The target is a response regulator receiver protein from the Terrabacteria group, possibly a single domain of it: MNRKILIVDDEEDVRAIAKLGLEMAAGWNVLTASSGQEALKVAATHKPDVILLDMMMPDMDGRATLQQLKANPATKKIPVILLTAKLQQSDRESFTDMDVAAIFAKPFRPLKLAEQINEVLVAL

The starting antibody Fv, with VH and VL each numbered sequentially: VH: QVQLQQSGAELVRPGASVTLSCKASGYTFTSGLMHWVKQTPVHGLEWIGTIFPWFGDTAYNQKFKGKAILTAGKSSSTAYMELRSLTSEDSAVYYCTGKINGVDYWGQGTLVTVSA VL: DVVMTQTPLSLPVSLGDQASISCRSSQSLLGIYSQLGLHWYLQKPGQSPNLLIYKLSERASGVPDRFSGSGSGTDFTLKISRVEAEDLGVYFCSQMYNSRETFGGGTKLEIK

The predicted pose of the binder on its target:
């Protein structure tokens, strides 16, 4: 399935690597945003099929970004998948109330990312 | 300017191993990927595998699993391919090719000759 | 795995002719695959392959507009509207899907 994906991460290397992995594995149309504010604009304008959102942005931008995405009628139906290095038990408790389709670990395998995303989207 | 500089020609005996290198410059090596491609007159171009230097994550053509091992030195911006248990069928030109935002760059190729 | 079959294997032309090279995939590139992984390369004598067309129809930097790529599903075509001497060499299509790349067998574009 040909998909449009938005990758939100403040680290250029992470955005580039995820884009290359998704393009190589699935040939998807990959959009990127380097901040939460850019992500809100891109999501509202381009209406991606799914958003990969980094939670490890230093100032809670990931949480605020998710909240604003889900509050905006134009973007609230777009599934959000979190990318985070914090999958320890204490971190999982902080994620339980978040309106997300899945949580993926960082570091991720670039060539497996499309398959992981597809499994999430098919289960919705 | 993007440049991929490959190591020099190799003349090796059957059963030996050889490691080829591909030094990248002109872009951020860890933000990209590196493919390796084999070329022979009989089979044309064959993809061997791909490495993402940042994680060391790899994908291989099944035909080359066990034959080729891809690694990368992040600080040296150099990709490596080890070819093991060489036979005459491994005699070929080997290319590295870097993919940066849908644009491919190719090294000059390394000739490997396996001769008894 | 997707097999890419190129035709013809050799394409003799006169300078100024239109040339058309076909690349056929063993599976449709629609649906769960993407045609955006379809590329075309030219290898001139004694050189490395160089990208001509990427993402099905996009010309690489510096590639003249006499080159065009098209197609859908299983059938893809590279056209050269007016062949020049610098266009001679071997043309390869490639497909990148499912974390794999496969190349067509090549088409040699030659005079006569």
């Amino acid at each position: 399935m040909n998909r449009k994906i938005l990758i939100v991460d403040d680290e250029e290397d992470v955005r580039a690597i995820a884009k290359l992995g998704l393009e190589m594995a699935a040939g998807w149309n990959v959009l990127t945003a380097s901040s939460g504010q850019e992500a809100l604009k891109v999501a509202a304008t381009h209406k991606p099929d799914v958003i990969l959102l980094d939670m490890m942005m230093p100032d809670m931008d990931g949480r605020a970004t998710l909240q604003q995405l889900k509050a905006n009628p134009a973007t609230k139906k777009i599934p959000v998948i979190l990318l985070t290095a914090k999958l320890q038990q204490s971190d999982r408790e902080s994620f339980t109330d978040m309106d997300v389709a899945a949580i993926f670990a960082k570091p991720f395998r670039p060539l497996k990312l499309a398959e992981q995303i597809n499994e999430v989207l098919v289960a919705l | 300017q993007v440049q991929l500089q490959q190591s020099g020609a190799e003349l090796v005996r059957p059963g030996a191993s050889v490691t080829l290198s591909c030094k990248a410059s002109g872009y951020t090596f860890t933000s990209g990927l590196m493919h390796w491609v084999k070329q022979t007159p009989v089979h044309g171009l064959e993809w061997i595998g791909t490495i993402f230097p940042w994680f060391g994550d790899t994908a291989y053509n099944q035909k080359f699993k066990g034959k080729a091992i891809l690694t990368a030195g992040k600080s040296s911006s150099t990709a490596y391919m080890e070819l093991r248990s060489l036979t005459s069928e491994d005699s070929a030109v080997y290319y590295c090719t870097g993919k940066i935002n849908g644009v491919d760059y190719w090294g000059q190729g390394t000739l490997v000759t396996v001769s008894a | 795995d997707v097999v890419m079959t190129q035709t013809p294997l050799s394409l003799p032309v006169s300078l100024g002719d239109q040339a058309s090279i076909s690349c056929r995939s063993s599976q449709s590139l629609l649906g769960i695959y993407s045609q955006l992984g379809l590329h075309w390369y030219l290898q001139k004598p004694g050189q490395s392959p160089n990208l001509l067309i990427y993402k099905l129809s996009e010309r690489a930097s510096g590639v003249p507009d006499r080159f065009s790529g098209s197609g859908s599903g299983t059938d893809f075509t590279l056209k050269i509207s007016r062949v020049e001497a610098e266009d001679l060499g071997v043309y390869f299509c490639s497909q990148m899907y499912n974390s794999r790349e496969t190349f067509g067998g090549g088409t040699k574009l030659e005079i006569k």

All structures and changes in binding described here are computational predictions, unconfirmed by measurement.

## Design 1: VL L36M

With VL L36M in CDR-L1, computed binding is essentially unchanged. Leucine and methionine both only graze target G27, suggesting that this peripheral position accepts a similar hydrophobic side chain. VL S99 gains a contact with target M24, but the substitution is not kept.

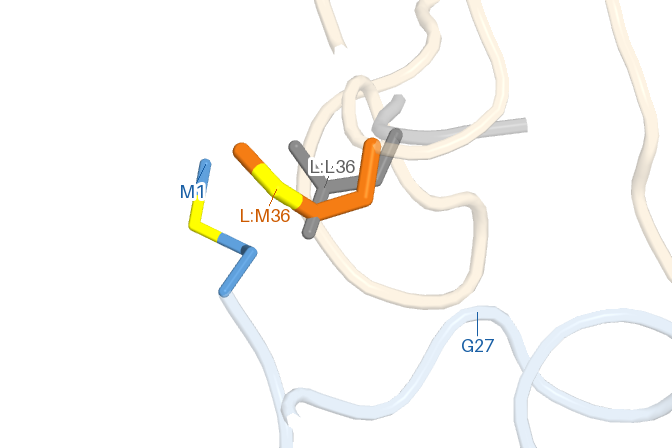
VL L36M near target M1 and G27, with the old side chain gray, the new one orange and target residues blue. Each close-up shows one of several predicted models, with close polar atoms joined by dashes; the text counts only contacts that most of the models share.

## Design 2: VL's partner chain, VH F52W

VH F52W in CDR-H2 makes the modelled interface deteriorate sharply. The phenylalanine rests against target L20, G21, M24, P110 and L111, a hydrophobic patch where glycine leaves room for a ring. The tryptophan variant cannot be placed reliably, perhaps because the larger ring does not fit. F52 stays.

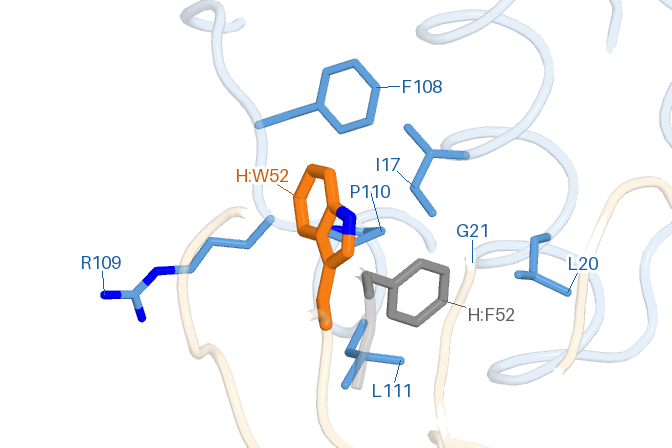
VH F52W with target I17, L20, G21 and F108 through L111.

## Design 3: VL K55G

Computed binding goes down steeply with VL K55G in CDR-L2. The lysine only brushes target E23, and the glycine variant yields no dependable complex. So faint a contact does not explain the loss, though removing a positive charge or loosening the loop might contribute. K55 is retained.

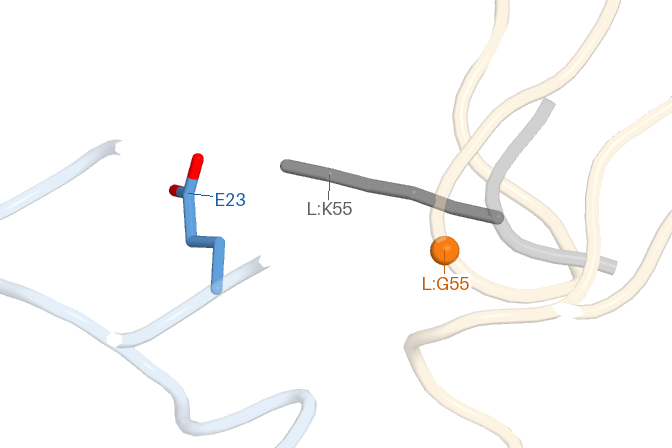
VL K55G beside target E23.

## Design 4: VL S99L

Substituting VL S99L in CDR-L3 causes a large drop in computed binding. The serine forms a backbone-to-backbone hydrogen bond with target M24, whereas the variant's position on the target is uncertain. Leucine has the same backbone groups, so its bulk may be what disrupts this close approach. The parent sequence stands.

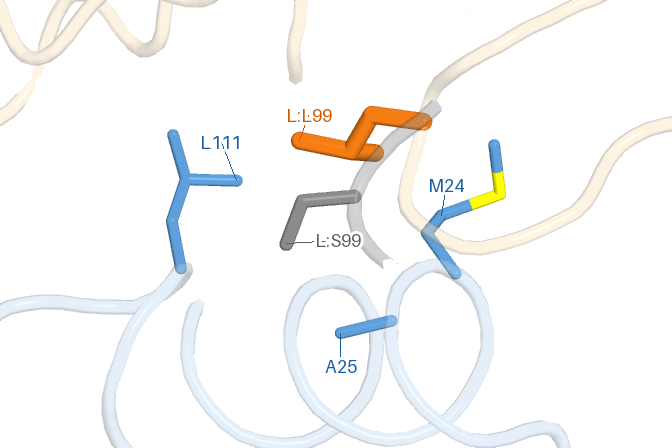
VL S99L with target M24, A25 and L111.

## Design 5: VH N101W and VL S99Q

When VH N101W in CDR-H3 is paired with VL S99Q, the modelled interface deteriorates. N101 has no consistent target contact, S99 has its backbone bond to target M24, and neither replacement can be located with confidence. A second larger residue at VL 99 fits the idea of limited room, but the tryptophan could equally be responsible. Both are dropped.

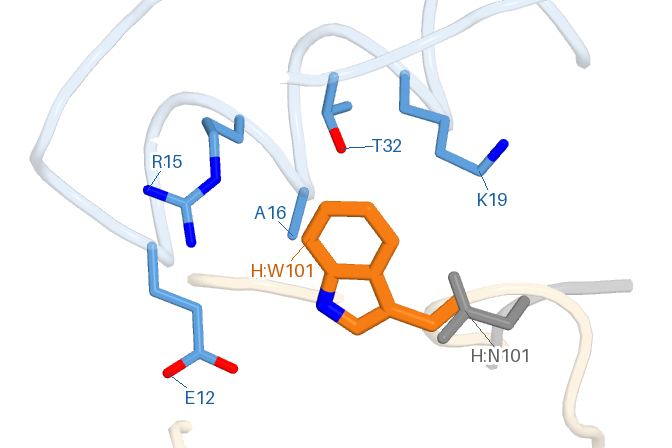
VH N101W with target E12, R15, A16, K19 and T32.

## Design 6: VH G32W

VH G32W in CDR-H1 sends computed binding far down. The glycine lies just within reach of target L20, and no trustworthy binding mode emerges with tryptophan. The loop may lack space for a large ring or need glycine's backbone freedom, so G32 remains.

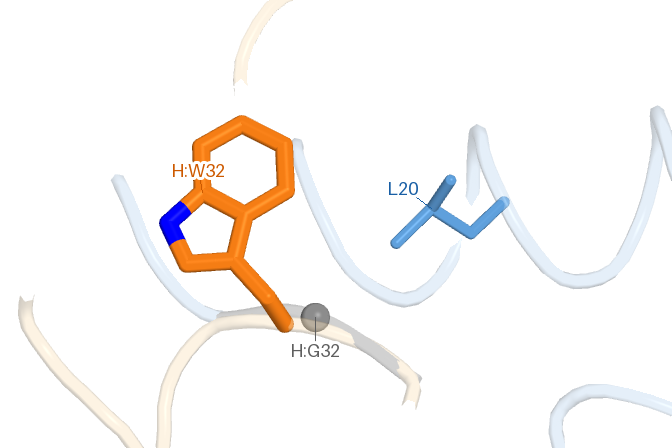
VH G32W near target L20, with the variant overlaid on the parent's pose.

## Design 7: VH W54L and VH K99R

Combining VH W54L in CDR-H2 with VH K99R in CDR-H3 improves the modelled interface. The tryptophan contacts target I17, while leucine reaches D13, V14 and I17 along the same helix. Arginine turns lysine's marginal approach to target L20 into real packing.

VH T30 also gains a hydrogen bond to target D13, although VH F55 loses target P110 and VL S99 loses its backbone bond to target M24. A closer fit along the helix plausibly outweighs these losses, but neither substitution can be credited alone. Both enter the parent sequence.

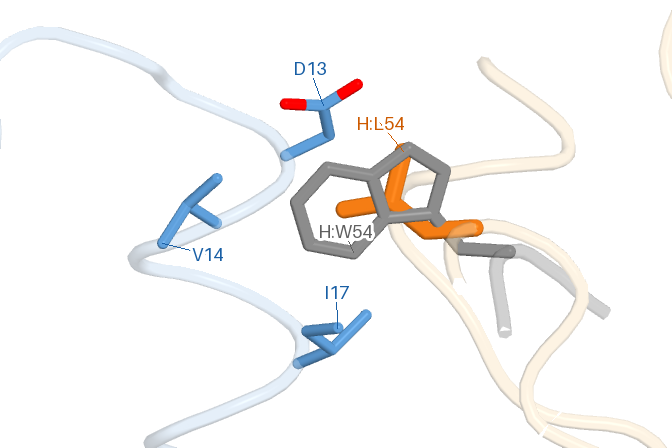
VH W54L against target D13, V14 and I17.

## Design 8: VH T50S and VL L36Y

Computed binding goes down with VH T50S in CDR-H2 plus VL L36Y. The threonine contacts target M24 and the leucine skims target G27, but neither replacement holds a lasting contact. VH L33 shifts from target L20 to M24, VH H35 loses M24, and VH F52 loses target G21. Removing threonine's methyl group may loosen the hydrophobic center, or tyrosine may displace the binder. Neither is kept.

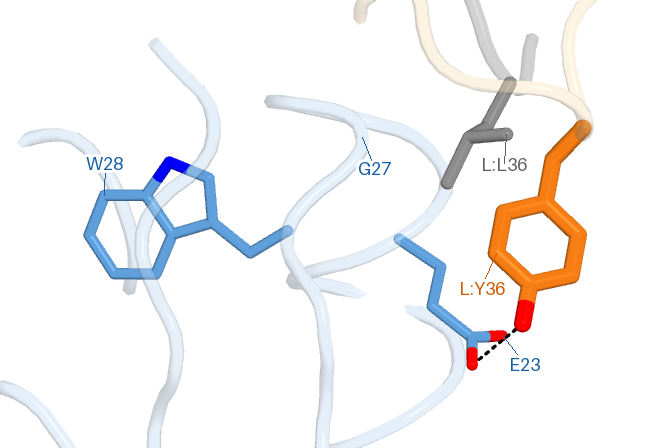
VL L36Y with target E23, G27 and W28.

## Design 9: VL I32Y

The modelled interface holds about level with VL I32Y in CDR-L1. Isoleucine's hydrogen bond to target W28, which involves the backbone, gives way to tyrosine contacts with target N2 and N29, including a hydrogen bond to N29. This looks like an even trade, and the parent sequence keeps I32.

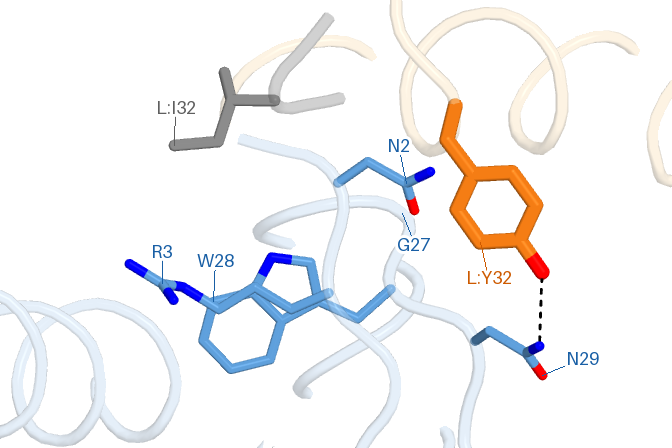
VL I32Y with target N2, R3, G27, W28 and N29, with the parent overlaid on the new pose.

## Design 10: VH F55Y

With VH F55Y in CDR-H2, computed binding goes up. Both rings lie against target I17, P107 and F108, so the contacts do not explain the gain. Tyrosine preserves the aromatic surface, and its hydroxyl may suit a partly exposed location. Y55 joins the parent sequence.

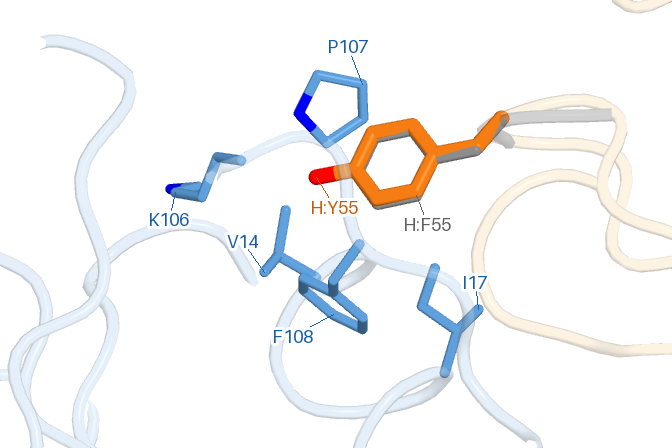
VH F55Y with target V14, I17, K106, P107 and F108.

## Design 11: VH Y55E

The modelled interface deteriorates with VH Y55E. Of tyrosine's target partners I17, P107 and F108, glutamate keeps only P107. VH T30 and L54 lose target D13, L54 also loses target V14, and VL K55 comes near the like-charged target K19. New contacts between VH D57 and target L111 do not compensate. This nonpolar patch seems to prefer a ring to a carboxylate, and Y55 stays.

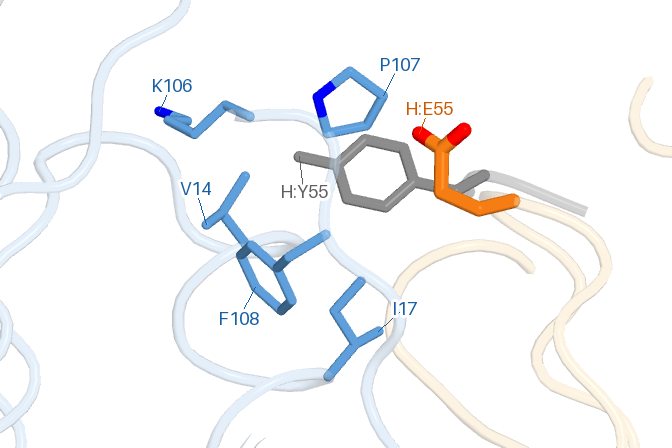
VH Y55E with target V14, I17, K106, P107 and F108.

## Design 12: VH T30D and VH H35Y

Together, VH T30D and VH H35Y in CDR-H1 lower computed binding greatly. Threonine's hydrogen bond to target D13 is replaced by a close pairing of negative charges, although VH S31 now hydrogen-bonds to D13. Tyrosine fails to maintain histidine's contact with target M24. Repulsion and lost packing could each contribute, and the parent sequence is unchanged.

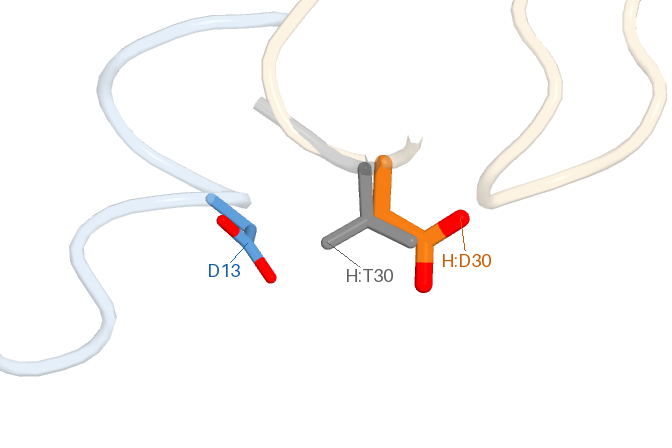
VH T30D beside target D13.

## Design 13: VH F52D and VL M96W

VH F52D with VL M96W in CDR-L3 makes the modelled interface deteriorate severely. In the parent sequence, F52 covers target I17, L20, G21, P110 and L111, and M96 meets target M24. The variant has no reliable placement. Burying a charge in that hydrophobic patch is probably costly, and tryptophan may crowd M24, but the effects cannot be separated. Both are discarded.

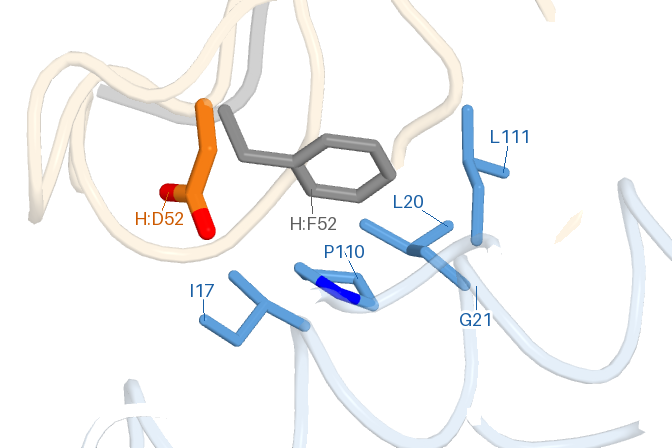
VH F52D with target I17, L20, G21, P110 and L111, with the variant overlaid on the parent's pose.

## Design 14: VH L54T and VL S34G

Computed binding falls a long way with VH L54T plus VL S34G in CDR-L1. The shorter threonine retains target I17 but loses D13 and V14. Glycine gives up serine's hydrogen bonds to the backbone of target A26 and G27, along with its packing against G27. Despite gains near target P110 and L111, two separate footholds appear weakened. Neither substitution is carried forward.

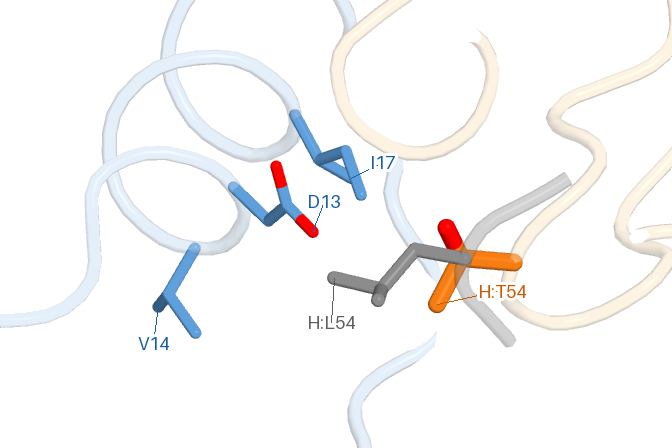
VH L54T with target D13, V14 and I17.

## The resulting sequence

The best overall is design 10, carrying VH W54L, F55Y and K99R. Its computed binding is far above that of the starting antibody, with moderate confidence in the modelled interface.

Final sequence: VH: QVQLQQSGAELVRPGASVTLSCKASGYTFTSGLMHWVKQTPVHGLEWIGTIFPLYGDTAYNQKFKGKAILTAGKSSSTAYMELRSLTSEDSAVYYCTGRINGVDYWGQGTLVTVSA VL: DVVMTQTPLSLPVSLGDQASISCRSSQSLLGIYSQLGLHWYLQKPGQSPNLLIYKLSERASGVPDRFSGSGSGTDFTLKISRVEAEDLGVYFCSQMYNSRETFGGGTKLEIK

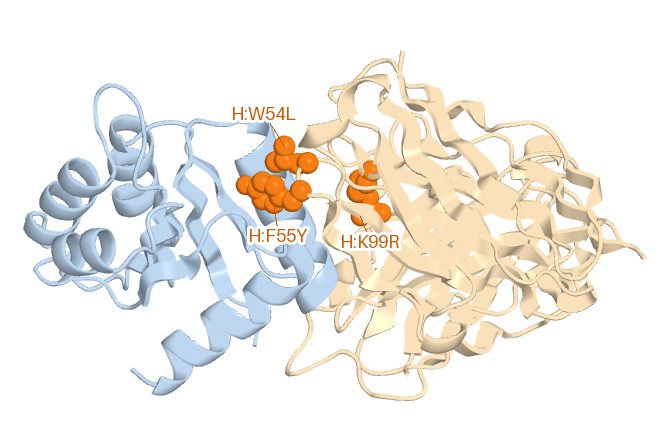
The final complex, with the target pale blue, the binder pale orange and side chains that differ from the start as orange spheres.

## What this target wants

The predictions favor hydrophobic coverage of target I17, L20, G21 and M24 and the neighboring P107 to L111 stretch. CDR-H2 supplies much of it, with phenylalanine at VH 52, leucine at VH 54 (favored together with arginine at VH 99) and an aromatic ring, preferably tyrosine, at VH 55. VH H35, W47 and T50 and VL M96 surround target M24, while VH L33 meets target L20.

Polar contacts frame this center. VH T30 hydrogen-bonds to target D13, VH D57 forms a salt bridge with target R109, and VL S34 and N98 bond to the target backbone from A25 to G27.

The predictions favor keeping VH 32 and VL 99 small and retaining VL K55. They argue against tryptophan at VH 52 and acidic residues at VH 55 and, less certainly because those substitutions were paired with others, against acidic residues at VH 30 and 52 or shorter side chains at VH 50, VH 54 and VL 34.